The starting design is a 92-residue minibinder that sits against the C-terminal stretch of its target, a bacterial DUF433 domain-containing protein.

Starting design: SNDQADSFVSALKEGGFEEFIEVIDDPDDPDIYVRVRNSTPRIVGAMYQELERLIREAKTEEDRAYAEYNLSILQRRYTEEELELYVKIFNQ

Target: MKYVHPRYPRITIDPDVCTGKPCIRGIRFPVTSLLAYLSSGMTYEALLTEFPFLEREDILEALSFSSEMLHENFFRFKKQLNNEVFA

Computed backbone of the complex, before any changes:
Amino acid sequence: MKYVHPRYPRITIDPDVCTGKPCIRGIRFPVTSLLAYLSSGMTYEALLTEFPFLEREDILEALSFSSEMLHENFFRFKKQLNNEVFA
Amino acid sequence: SNDQADSFVSALKEGGFEEFIEVIDDPDDPDIYVRVRNSTPRIVGAMYQELERLIREAKTEEDRAYAEYNLSILQRRYTEEELELYVKIFNQ
């Protein structure tokens, strides 16, 4: 079943495409591959030339999506304050 | 019986996320905190699903209030559609 990300409409998640990894617009091009190319030093221009199906907005949205993946959450819970905790 | 923190941490461990969890237990703080270092779709789906379960199964109003507050942390950041998607991704 294919899912388009509701916040990042250029990001798709489809079990039949790259084993369900987030990809660009249903294409077999994972966000992780995009990040790997950028981290190896490829410019946006080089990427768009090498992968003509890519759009500049795909790169920007994939970066925004990836930034969200690094967000941390802090959850607060009541402590168990009884003898079982300290025994 | 286990408190909600133990249930939440256990559910995330069973999902394979142990390396992203830090339990912060300051002896002078009346609360215990669980830090979750990532917000990938699978982790968010797991967190949302477990927090909903903790609300449903809460035995006291205090336990329900804690679980509802924690759920609100996700609900302020993610739309209902995103959370529904993430739960589906986690359960696949």

The binder's second strand pairs backbone to backbone with a target strand, joining binder I32, V34 and V36 to target F77, F75 and N73. The first three binder helices gather around target F75 and F77, while the fourth lies against the target's N-terminal loop. All structures and outcomes here are computed predictions, unverified by measurement. Each design is built on the best one so far, called the reference, and compared with it.

How would you rate S39F with T40S as a change to binding? Very harmful, the prediction says. Binder S39 originally hydrogen-bonds to target M69, H71 and N73, and T40 rests against target M69. The variant cannot be placed reliably on the target. A phenyl ring may be too bulky for this closely bonded loop, though neither swap is tested alone. The starting design remains the reference.

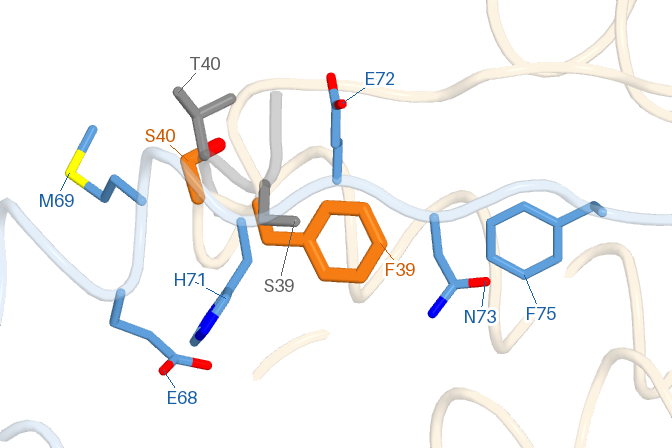
S39F and T40S, with old side chains gray, new ones orange, and target residues including M69, H71 and N73 blue. In every panel, a dashed line is a polar contact in that particular model; the text counts only contacts that most of the models share.

If you tried I32L with S39Y, what would you anticipate? A steep decline in predicted binding, so both are dropped. Binder I32 lies against target F77 and K79 beforehand, but no dependable arrangement emerges afterward. Two designs with an aromatic residue at position 39 now fare badly, suggesting that the site needs serine's small, polar side chain.

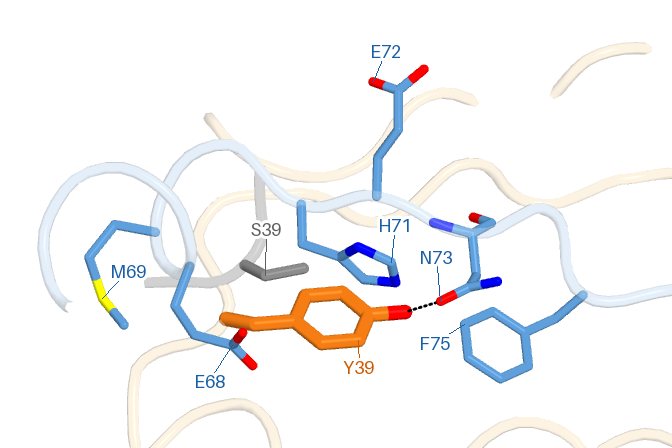
S39Y beside target M69, H71 and N73.

Might Y33H with R37K be expected to bind more poorly? No; it should bind better, and it becomes the reference. Histidine keeps tyrosine's contact with target R76, while lysine only grazes target E72, against which arginine packed. Binder I24 also loses its contact with target F74. These changes do not explain the gain.

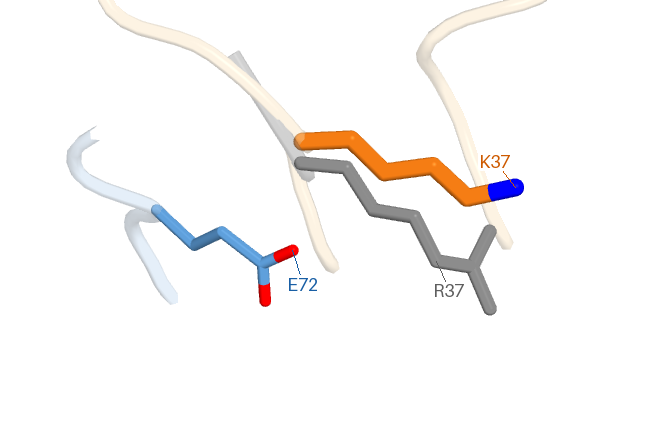
R37K beside target E72.

Does N2S with D31N strengthen binding? No; predicted binding about matches the reference, which stays. Binder position 2 has no lasting target contact either way. Asparagine at 31 gives up a salt bridge to target R76 and packing against target F77, so these interactions appear dispensable.

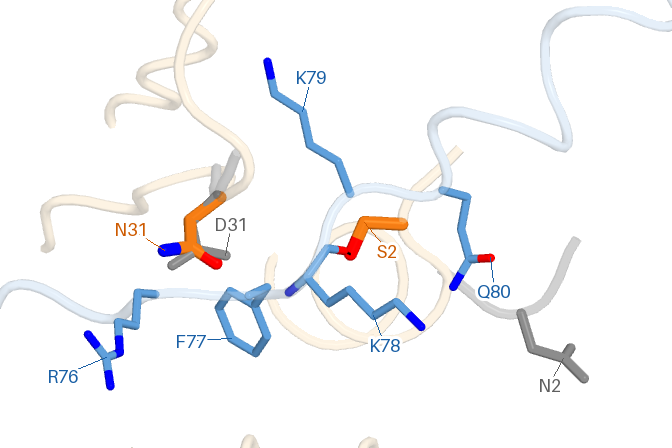
D31N and N2S with target R76 through Q80.

Should D29L, R35F and N38D go forward together? No; they are predicted to undermine binding. Binder position 29 keeps its backbone hydrogen bond to target K79, and 38 remains peripheral. Phenylalanine at 35 loses arginine's salt bridge to target E72 and only brushes target F74. That loss plausibly outweighs contacts gained elsewhere, although the swaps are not separated.

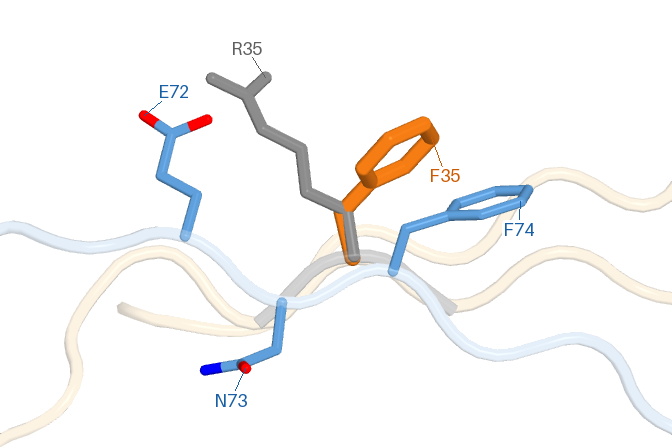
R35F beside target E72, N73 and F74.

Would I32H with I73V make a stronger or a weaker candidate? Neither; it is modelled as equivalent and is not kept. Histidine preserves the strand pairing with target F77, which uses backbone atoms. Valine, still hydrophobic, stays against target F75 and also meets target N73.

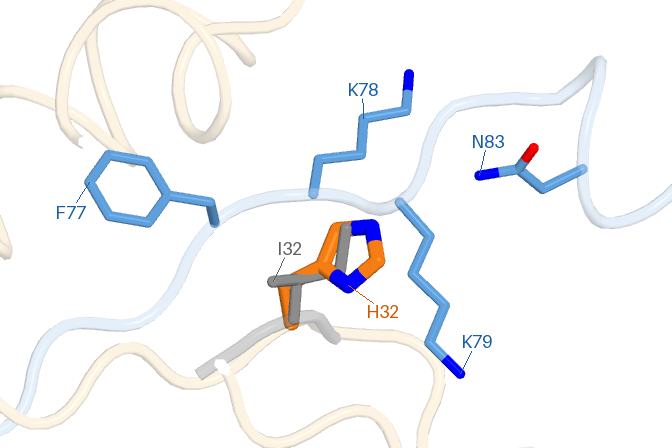
I32H near target F77, K78 and K79.

How would you rate D31N, N38R and L71A together? Beneficial, by prediction, and this design becomes the reference. Binder position 31 again surrenders its salt bridge to target R76. Arginine at the formerly peripheral position 38 reaches target L70, while 71 stays off the interface. Since D31N made little difference in an earlier pairing, the other swaps may matter more, but neither is isolated.

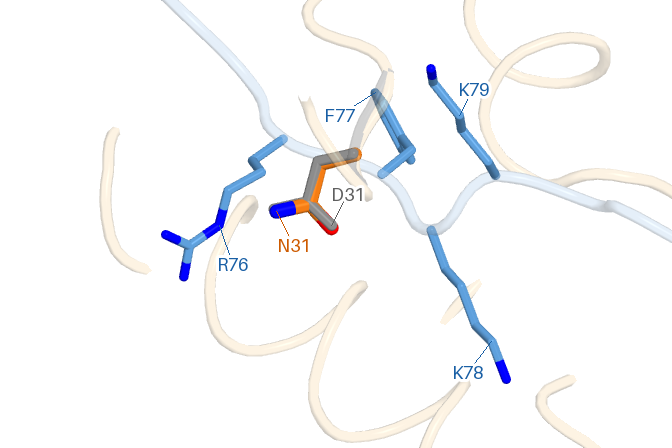
D31N beside target R76 through K79.

What would you anticipate from N2S with E80Q? Essentially no change in predicted binding, so the reference stands. The serine picks up a contact with target Q80, while binder position 80 makes no steady contact before or after. An extra touch at the rim seems to add little.

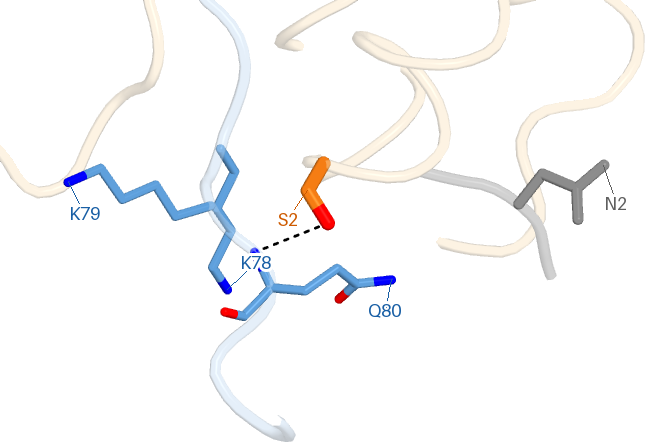
N2S near target K78, K79 and Q80, with the old binder laid onto the new pose.

Might K37R with E81D bind more poorly? No; similar binding is expected, and neither swap is retained. Arginine turns a glancing contact with target E72 into a salt bridge, the shorter aspartate loses a faint touch on target P6, and binder I32 slips off target K79. The new charge pair may barely repay the cost of shedding water.

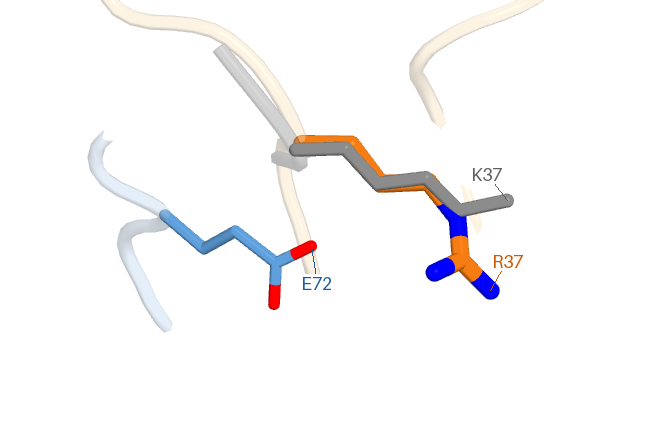
K37R beside target E72.

Does V36Y with N70M bring stronger binding than the reference? No, predicted binding weakens sharply, and the pair is discarded. In the reference, binder V36 pairs with target N73, N70 hydrogen-bonds to the backbone of target R76, and both flank target F75. The variant has no trustworthy bound structure. Tyrosine may crowd this site, and methionine lacks asparagine's hydrogen-bonding amide; either could be responsible.

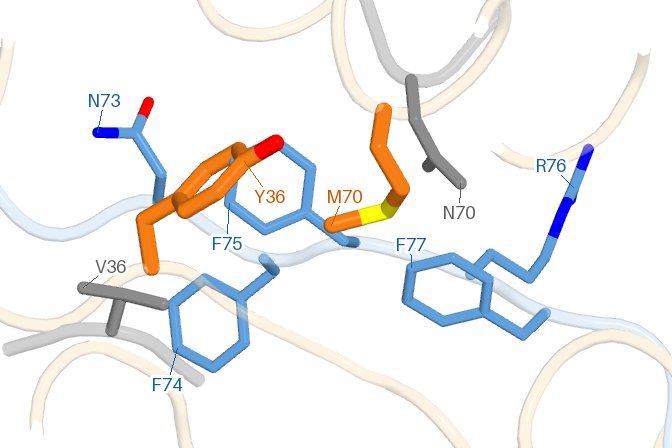
V36Y and N70M near target N73 through F77, with the variant laid onto the earlier design's pose.

Should P41E with I89Y go into affinity maturation? No; the pair is predicted to damage binding severely. Binder P41 nestles against target I13, F65 and M69, and I89 against target Y3 and I13. Neither replacement holds a target contact, and the fourth helix loses further packing against target Y3, H5 and R7. Added charge, added bulk or both probably suit this hydrophobic patch poorly.

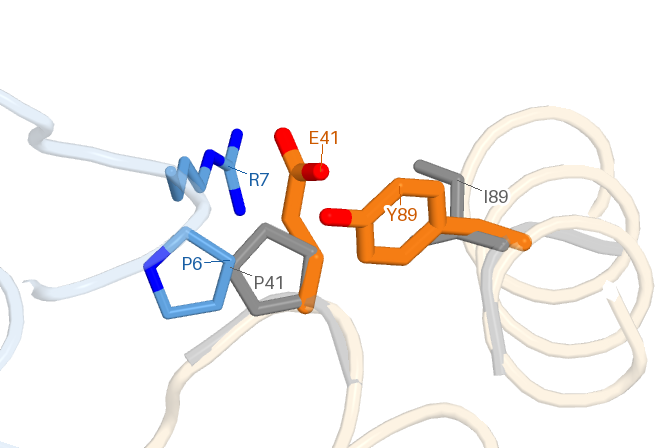
P41E and I89Y with target P6 and R7, the old binder laid onto the new pose.

Would A5S, N70H and R77W make a stronger or a weaker candidate? Much weaker, by prediction, so the reference holds. Binder positions 5 and 70 keep their contacts. Tryptophan still meets target E68 and H71, but arginine's salt bridge to that glutamate and the backbone hydrogen bond to target R7 disappear. Binder S39 and Y78 also lose hydrogen bonds. A disrupted polar network is a plausible cause, though no single swap can be blamed.

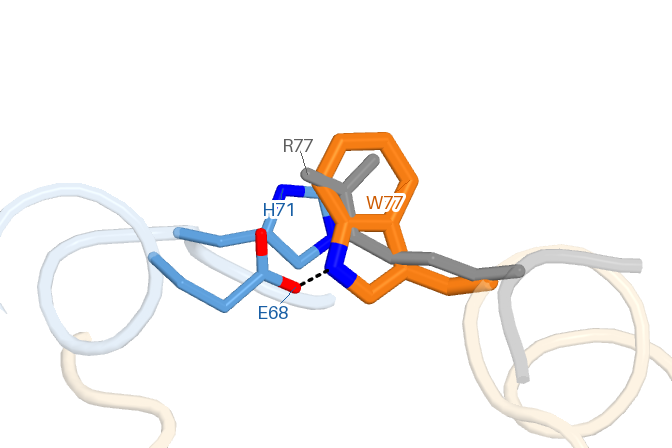
R77W beside target E68 and H71.

How would you rate V36I with K37R? Most likely neutral, as computed, and neither is carried forward. Isoleucine keeps valine's pairing with target N73 and contact with target F75, so a slightly larger aliphatic group appears to fit. Arginine again forms a salt bridge with target E72 without evident benefit.

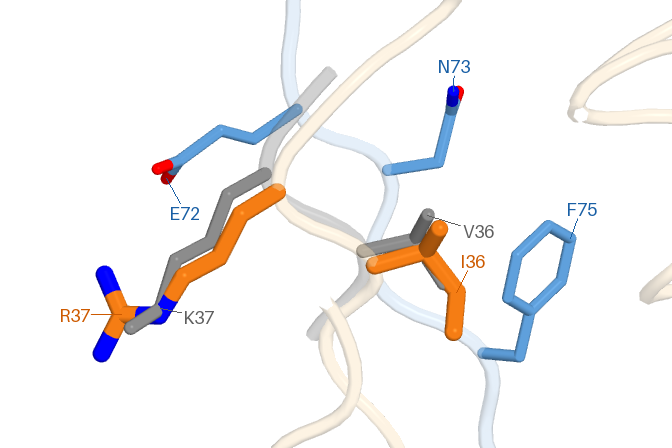
V36I and K37R beside target E72, N73 and F75.

If you tried Y66M with I73L, what would you expect? About the same predicted binding, leaving the reference in place. Methionine loses tyrosine's contact with target R76 but still covers target F77 and K78, and leucine takes over against target F75. Both sites seem to accept other hydrophobic shapes.

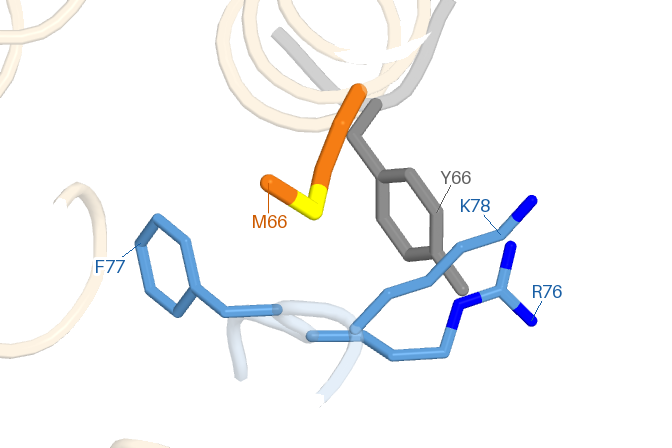
Y66M beside target R76, F77 and K78.

Might F20D with L85M bind more poorly? No; better binding is expected, and this design becomes the reference. Methionine keeps leucine's contacts with target Y3 and P6 and adds target H5. Binder Q92 gains a hydrogen bond to the backbone of target M1, while R38 leaves target L70. Flexible methionine may fit the N-terminal loop better, although F20D, with no steady target contact, could act indirectly.

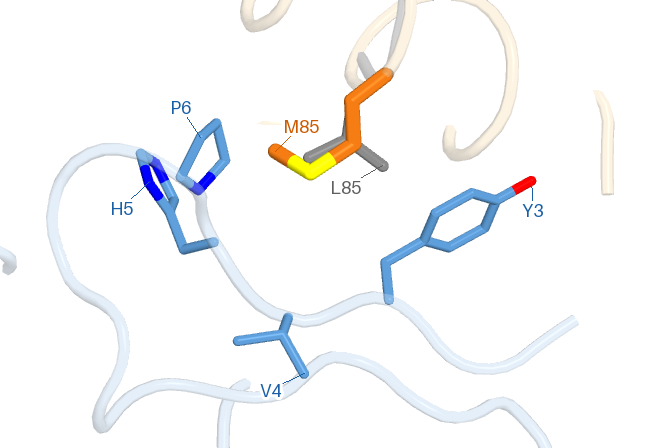
L85M beside target Y3, H5 and P6.

Does N31D with H33Y strengthen binding? No; predicted binding is about level with the reference, which is kept. Both swaps restore starting residues: aspartate regains its salt bridge to target R76, and tyrosine lies against that arginine as histidine did. This suggests that the earlier gains do not depend on these positions.

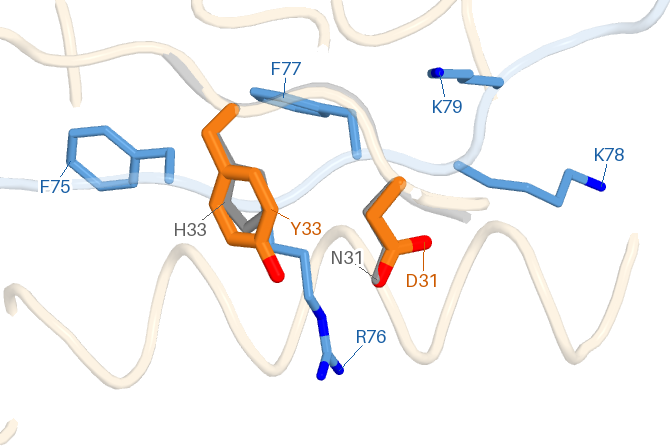
N31D and H33Y beside target F75 through K79.

The best design overall carries F20D, D31N, Y33H, R37K, N38R, L71A and L85M, and is predicted to bind far better than the start.

Its sequence: SNDQADSFVSALKEGGFEEDIEVIDDPDDPNIHVRVKRSTPRIVGAMYQELERLIREAKTEEDRAYAEYNASILQRRYTEEELEMYVKIFNQ

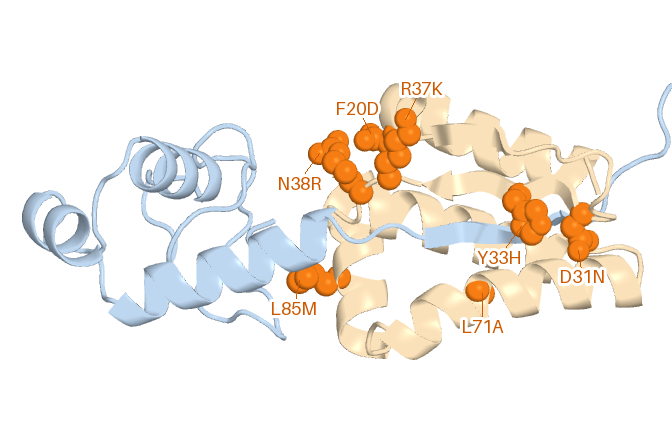
The whole final complex, with the target pale blue, the binder pale orange and side chains that differ from the start as orange spheres.

For this target, the predictions favor a binder that pairs its strand through positions 32, 34 and 36 and surrounds target F75 and F77 with hydrophobic side chains, such as binder F8, M47, L51, I73 and L74. They favor valine or isoleucine at binder position 36, a small hydrogen-bonding serine at 39, and a polar side chain at 70 that reaches the target backbone. Arginines at binder positions 35 and 77 complement target E72 and E68. Nonpolar residues at 41 and 89 cover the patch around target I13, and methionine at 85 appears to suit the target's N-terminal loop.

Binder positions 31, 32, 33, 66 and 73 allow some variation, and extra salt bridges from 31 or 37 bring no evident predicted gain. With the caution that every swap was tested alongside others, the predictions disfavor aromatic residues at 35, 36, 39, 77 and 89, a negative charge at 41, and loss of side-chain hydrogen bonding at 70.